Client: What is the target, and where does the binder sit?

Consultant: It is a macro domain-containing protein from Gongylonema pulchrum. The site is mainly helical surface, with an adjoining loop. Every structure and every verdict on binding here is computed, not measured.

Client: Here is the target sequence, possibly one domain of the protein: MPDESAEFYENEGAGHCGPHFVYGSVTETQRAPSDNCDNALIVHVVDDSGSFGRGGVFDALRVKSQQVVDVYELAGKMGDLHVGDAHLVKNIAEELPITPLRQGSSFRNTGDDDDDDDEPTTSRQHSKWKVSAVLLVAQHYRKRDEISQDVLAKCLRKLASYAIDSGARSIHMPRIGYDKRNISWYAIERLICRILVARGIHTYIYYFNRRASTSAASDITPGKL

And here is the starting minibinder, 63 residues long: RAEILEGRRQLLLANGVDPAETEWAAGIMRRHAAESDDEQFEVLVRDVEKDSRELIAEVRAAQ

Predicted complex (target, then binder):
């Protein structure tokens, strides 16, 4: 359910560090002009089953880095997947980040250079950054239809530690948990704000790129229905 | 709906939560309420109440 006000980038009391709401795949990292980090952490929620998931971001991560899948599945085999944990997989890629829509304006008003069906002159930046992944073990495999707020908070605090220890890592995540009925996305966004953004960590939340895929054919639903 | 959320904003201010933090939370509350159907709104209110209690408790613990 997209809300026109969700194109806010800098339009409320949120700090300089976001959350930055952007359209696109979390595996094609974006960097706001205000973000001076030289490393990015791509984040996804996993369960404790040891079988890497399918669909959506799972498929995109698999294409981006077999290392992520291998580390996750090995951790499962070794009994090292515990609810509340966060697993860092270092240096899964090095890439040129994409410049998101202009800050302070509606993303709809500037989507022409994000359409990708043209030859935009410079939608990508000129310096590469290193990309790592962090897998948040936020779900027990027998309860995938729920996400515990307390567990997620524990995972996010460990994620914050990974971002802070370098002093230069930004966090890039999909709308984690948006499809769970036991918790509102308000609660999740508040955790992200309080644990990450309020601590000065640049944080990006990725919506599937509605303009790039189609204007109407997609199931553009920041939350599924 | 708006009346419930305004009550939450006023409760935070009355209990000493920092005004800037209150306005940040209130803005997020309103955005999510605008996107919610009735069932989602019930979950939202529960979660807003939990968040409010935690913020107020933090203020009281700091005193």

How do we tell their residues apart?

Consultant: Numbers above 63 belong to the target, and lower ones to the binder unless I say otherwise. The binder's second and third helices face the target around Tyr186. Each candidate is built on the best design so far and compared with it.

Client: What happens with Glu35Asp and Asp47Tyr?

Consultant: That candidate is a poorer predicted binder. Asp47, on the third helix, hydrogen bonds to both the side chain and backbone of Ser184. Tyrosine trades those bonds for broader packing and one to the Asn182 backbone, and the binder shifts. Its ring may be too bulky here. Position 35 has no steady contact either way.

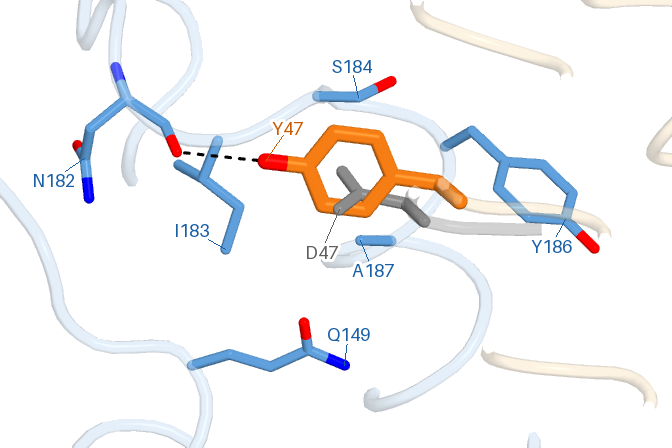
Asp47Tyr near the target's Asn182, Ser184 and Tyr186, with the old side chain gray, the new one orange and target residues blue. Throughout, dashed lines are the polar contacts of just the one model drawn; only those that persist from model to model count as bonds in the text.

Client: And Ile28Met with Glu35His?

Consultant: This too is a poorer predicted binder. Methionine keeps the second helix's packing against Tyr186 and Glu189 and adds Arg190, while Trp24 loses Val197. His35 makes no steady contact. These changes don't clearly explain the decline.

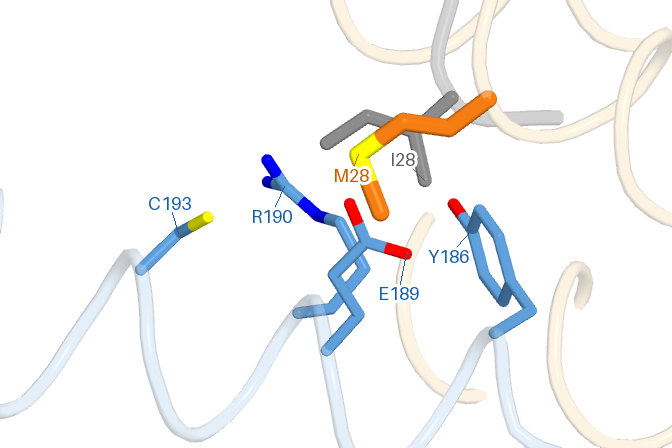
Ile28Met beside the target's Tyr186, Glu189 and Arg190.

Client: What about Glu21Gln and Ile28Asp?

Consultant: The result is a poorer predicted binder, with no reliable placement on the target. Glu21 only grazes Arg190, so I suspect Asp28, which replaces hydrophobic packing with a negative charge near Glu189.

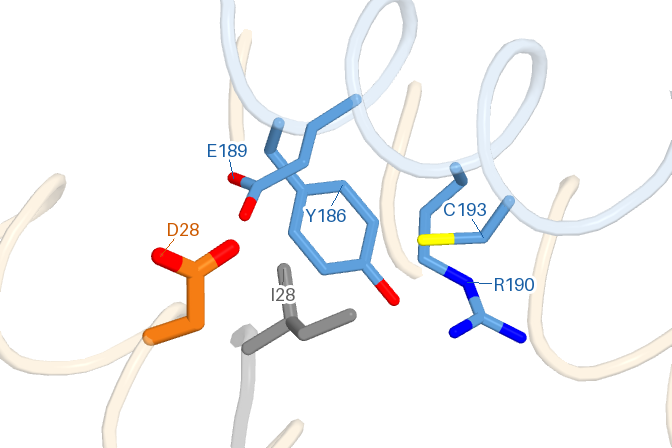
Ile28Asp near the target's Tyr186 and Glu189.

Client: Suppose we pair Glu35Asp with Leu44Lys?

Consultant: We get a far poorer predicted binder, and its position is uncertain. Leu44 rests against Tyr186 from the third helix, where burying a charged lysine would probably be costly.

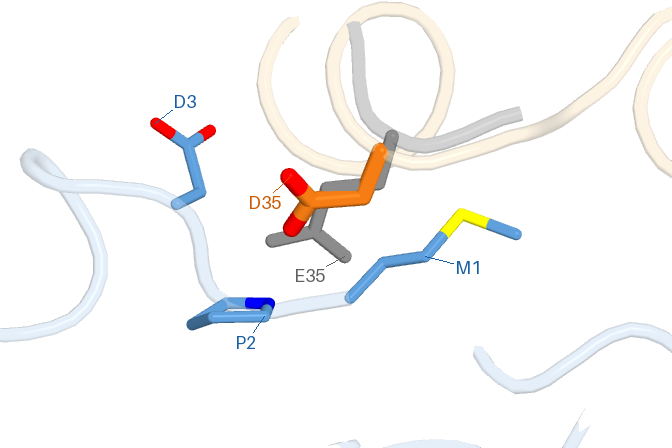
Glu35Asp, overlaid on the earlier pose, with the target's Met1, Pro2 and Asp3.

Client: How do Ala25Pro and Arg46Leu fare?

Consultant: They make a far poorer predicted binder that cannot be placed confidently. Ala25 lightly brushes Tyr186 and Arg190, and proline could disrupt its helix. Leucine cannot replace Arg46's hydrogen bond to the Asn182 backbone. Either could be responsible.

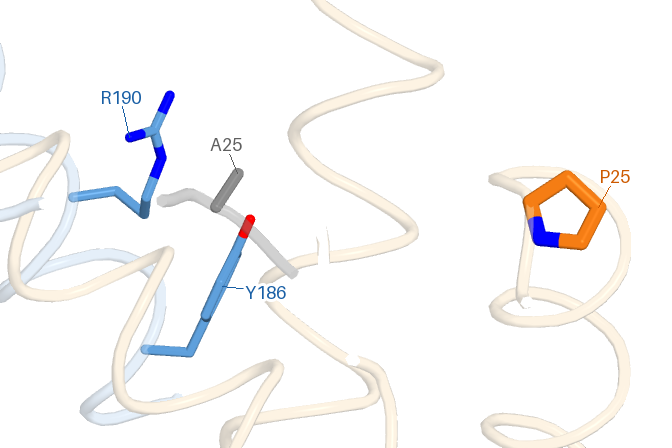
Ala25Pro, overlaid on the earlier pose, by the target's Tyr186 and Arg190.

Client: What do Leu11Lys and Lys50Arg do?

Consultant: They give a better predicted binder, and both carry forward. Arg50 keeps lysine's packing on Gln149 and adds a salt bridge to Asp150, perhaps through its longer reach. Position 11, on the first helix, has no steady target contact, but its contribution can't be separated out.

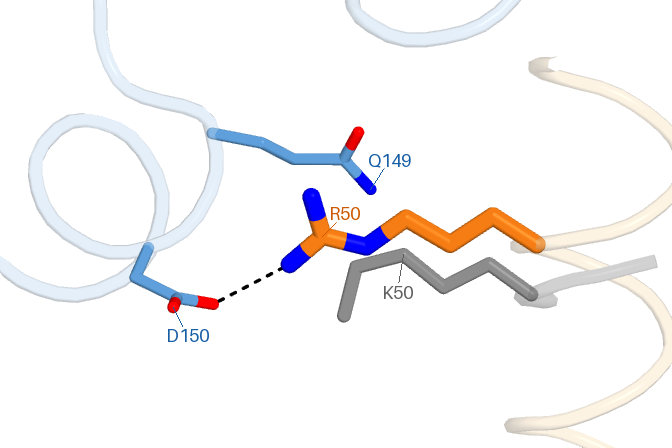
Lys50Arg beside the target's Gln149 and Asp150.

Client: And Met29Ile with Arg31Ala?

Consultant: That is a far poorer predicted binder, with no dependable pose. Met29 lies against Tyr186, while Arg31 touches the target's Ala6 and forms a salt bridge with Glu189. Alanine can't make that bridge, and branched isoleucine may fit the ring less well.

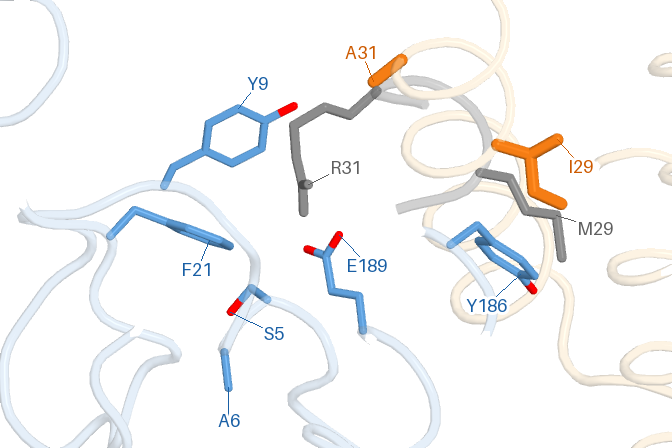
Arg31Ala and Met29Ile near the target's Ala6, Tyr186 and Glu189.

Client: What comes of Trp24Gln and Glu42Arg?

Consultant: A better predicted binder emerges and becomes the best design so far. Tryptophan packs against the target's Tyr9, Ala14, Cys193 and Val197. Glutamine keeps only Cys193 but hydrogen bonds to Arg190, which also gains a salt bridge from Glu21 and packing from Ile28. The smaller residue may let this helix settle around Arg190. Position 42 has no steady contact before or after.

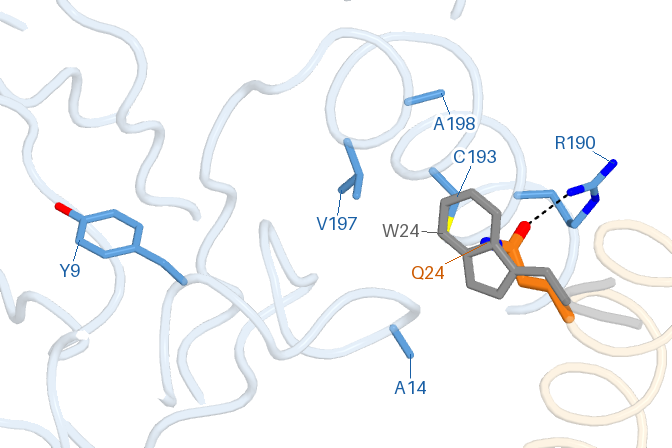
Trp24Gln among the target's Tyr9, Arg190, Cys193 and Val197.

Client: How about Asp51Ser and Glu58Leu?

Consultant: The pair yields a far poorer predicted binder, without a trustworthy pose. Asp51 hydrogen bonds to Tyr186 and pairs with Arg190 and Arg194; Glu58 also pairs with Arg194. Removing both acids probably leaves this positive patch short of partners.

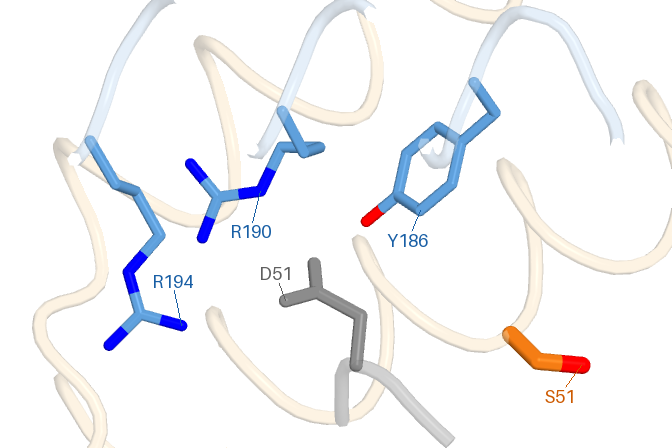
Asp51Ser, overlaid on the earlier pose, by the target's Tyr186, Arg190 and Arg194.

Client: And Ala25Val with His32Thr?

Consultant: This is a far better predicted binder, so both mutations stay. Valine adds Tyr186 to alanine's contact with Arg190. Threonine gives up histidine's packing on Trp185 and bond to Glu189, but still touches Tyr186 and hydrogen bonds to its backbone. Asp37 and Gln40 now reach Arg181, and Leu44 reaches Ser184, suggesting a snugger fit.

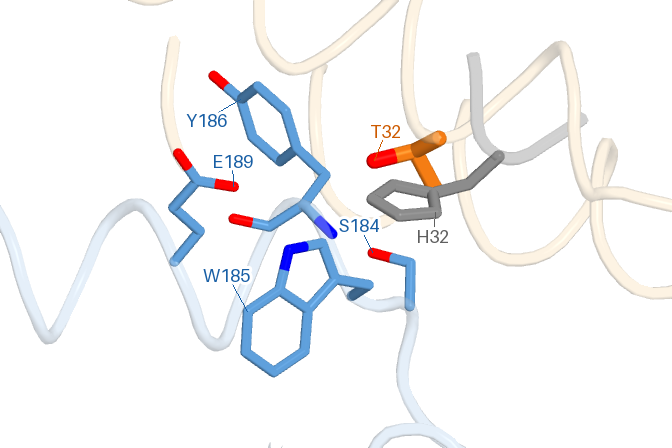
His32Thr beside the target's Trp185, Tyr186 and Glu189.

Client: What about Asp37Asn and Arg50Glu?

Consultant: It is about as good a predicted binder, and neither is kept. Position 37, in a binder loop, loses its salt bridge to Arg181. Glu50 loses the one to Asp150 and only skims Gln149. Both bridges appear dispensable in this design.

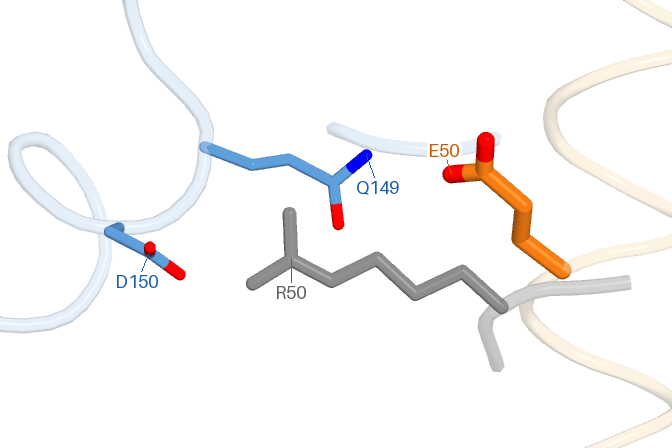
Arg50Glu near the target's Gln149 and Asp150.

Client: What if we combine Arg8Tyr with Val25Ala?

Consultant: Predicted binding is essentially unchanged, so we keep Arg8 and Val25. Alanine retains Tyr186 but loses Arg190, Glu54's bridge to Arg194 disappears, and position 8 has no steady contact. Since restoring alanine costs so little, Thr32 probably supplied most of the earlier gain.

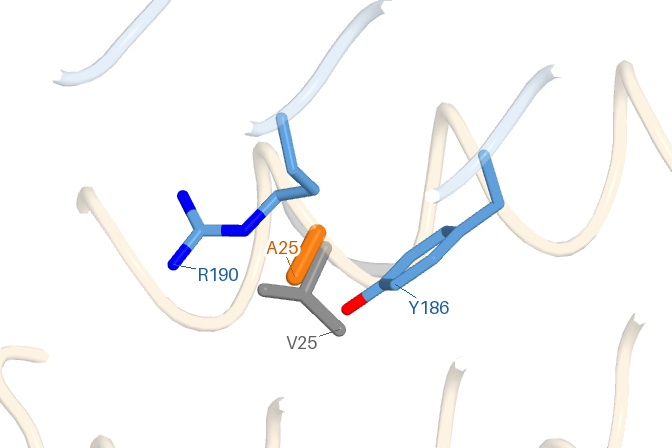
Val25Ala beside the target's Tyr186 and Arg190.

Client: And Val25Tyr with Val43Phe?

Consultant: Together they produce a far poorer predicted binder. Tyr25 hydrogen bonds to Arg190 but leaves Tyr186, while Glu21 and Gln24 lose their bonds to Arg190. Phe43 touches Arg181 and Asn182 instead of valine's partners, Ile183 and Ser184. One or both rings may be too large.

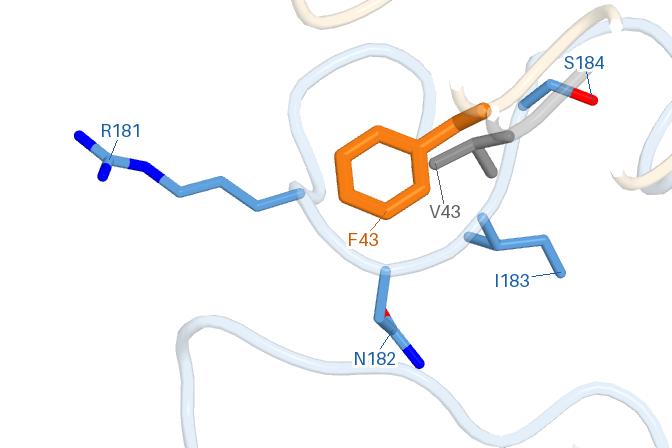
Val43Phe along the target's Arg181, Asn182, Ile183 and Ser184.

Client: How do Arg30Asn and Asp37Glu compare?

Consultant: The candidate is neither a better nor a poorer predicted binder, and is set aside. Position 30 has no steady contact either way. Glu37 keeps the charge but loses Arg181, as does Gln40, again suggesting those contacts are optional.

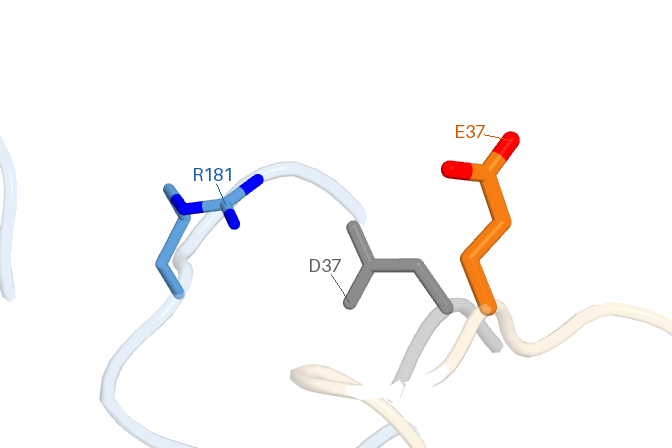
Asp37Glu near the target's Arg181.

Client: What follows from Thr32Ile and Arg50Gln?

Consultant: A far poorer predicted binder, in a shifted pose. Isoleucine packs on Trp185 and Tyr186 but lacks the hydroxyl for threonine's backbone bond, and Val25 and Met29 lose Tyr186. Gln50 loses Asp150, but that loss was tolerated with glutamate, making Ile32 the likelier cause.

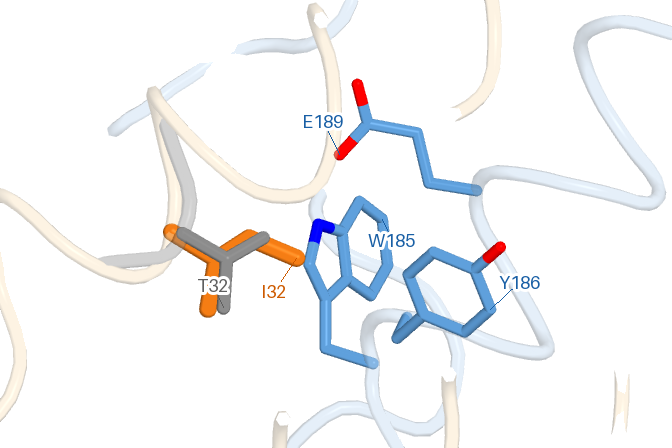
Thr32Ile by the target's Trp185, Tyr186 and Glu189, with the old binder overlaid on the new pose.

Client: And Glu21Tyr with Gln24His?

Consultant: That leaves a comparable predicted binder, and we carry neither forward. Tyr21 replaces the salt bridge to Arg190 with a hydrogen bond, which may be enough. His24 loses Arg190 and only grazes Cys193, so glutamine's bond seems inessential.

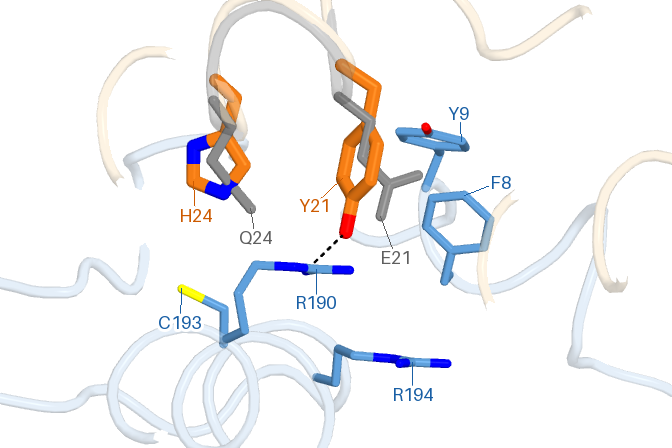
Gln24His and Glu21Tyr near the target's Arg190 and Cys193, with the old binder overlaid on the new pose.

Client: What about Arg31Lys and Asp47Asn?

Consultant: This is a far poorer predicted binder, with no convincing pose. Arg31 touches the target's Phe21 and pairs with Glu189, while Asp47 bonds to Ser184. Both swaps look mild, but lysine lacks arginine's flat guanidinium group, and asparagine exchanges an acceptor oxygen for a donor. Either may spoil the geometry.

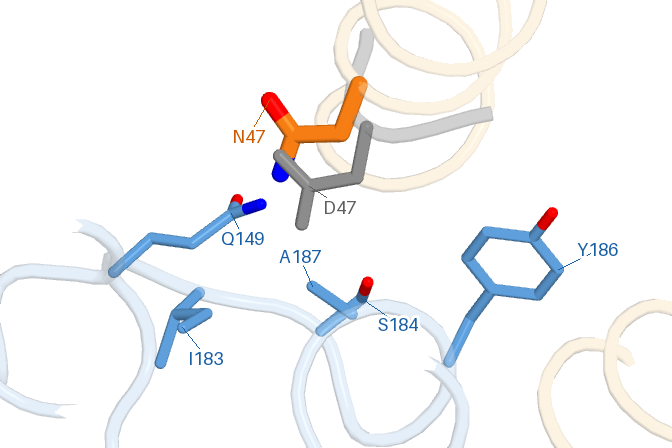
Asp47Asn, overlaid on the earlier pose, by the target's Ser184, Tyr186 and Ala187.

Client: And Glu23Trp with Val43Asp?

Consultant: They make a far poorer predicted binder whose placement is unresolved. Glu23 has no steady target contact, so suspicion falls on Asp43, which puts a charge where valine packs against Ile183 and Ser184.

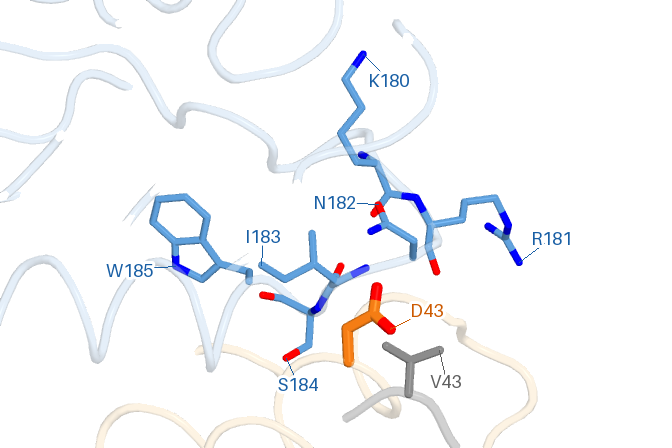
Val43Asp, overlaid on the earlier pose, by the target's Ile183 and Ser184.

Client: Which design is best overall?

Consultant: The one carrying Leu11Lys, Trp24Gln, Ala25Val, His32Thr, Glu42Arg and Lys50Arg. It is a far better predicted binder than the start, with a confidently modelled interface.

Its sequence is: RAEILEGRRQKLLANGVDPAETEQVAGIMRRTAAESDDEQFRVLVRDVERDSRELIAEVRAAQ

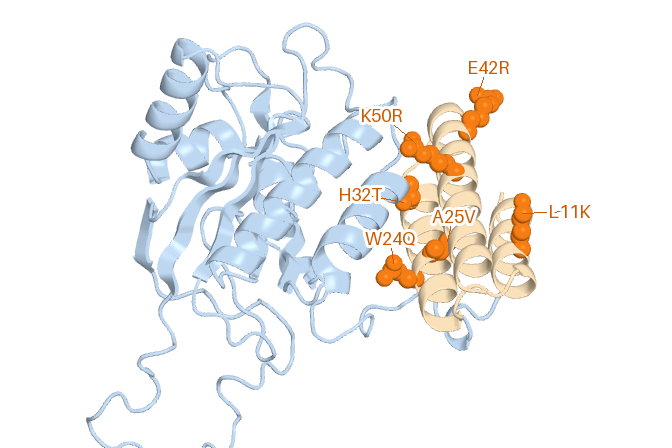
The final complex, with the target pale blue, the binder pale orange and side chains that differ from the start as orange spheres.

Client: So what does this target want from a binder?

Consultant: The predictions favor a hydrophobic cradle for Tyr186, made of Ile28, Met29, Leu44 and Val48, with a small residue at 25 and compact Val43 against Ile183. Around it they favor precise polar partners: Thr32 for the Tyr186 backbone, Asp47 for Ser184, Arg46 for the Asn182 backbone, Arg31 for Glu189, and acids at 51 and 58 for Arg190 and Arg194. Positions 21, 24, 37 and 50 look more forgiving.

They disfavor charges at 28, 43 or 44, proline at 25, large rings at 25, 43 or 47, and losing those polar partners. Because the mutations come in pairs, each single-position preference remains an inference.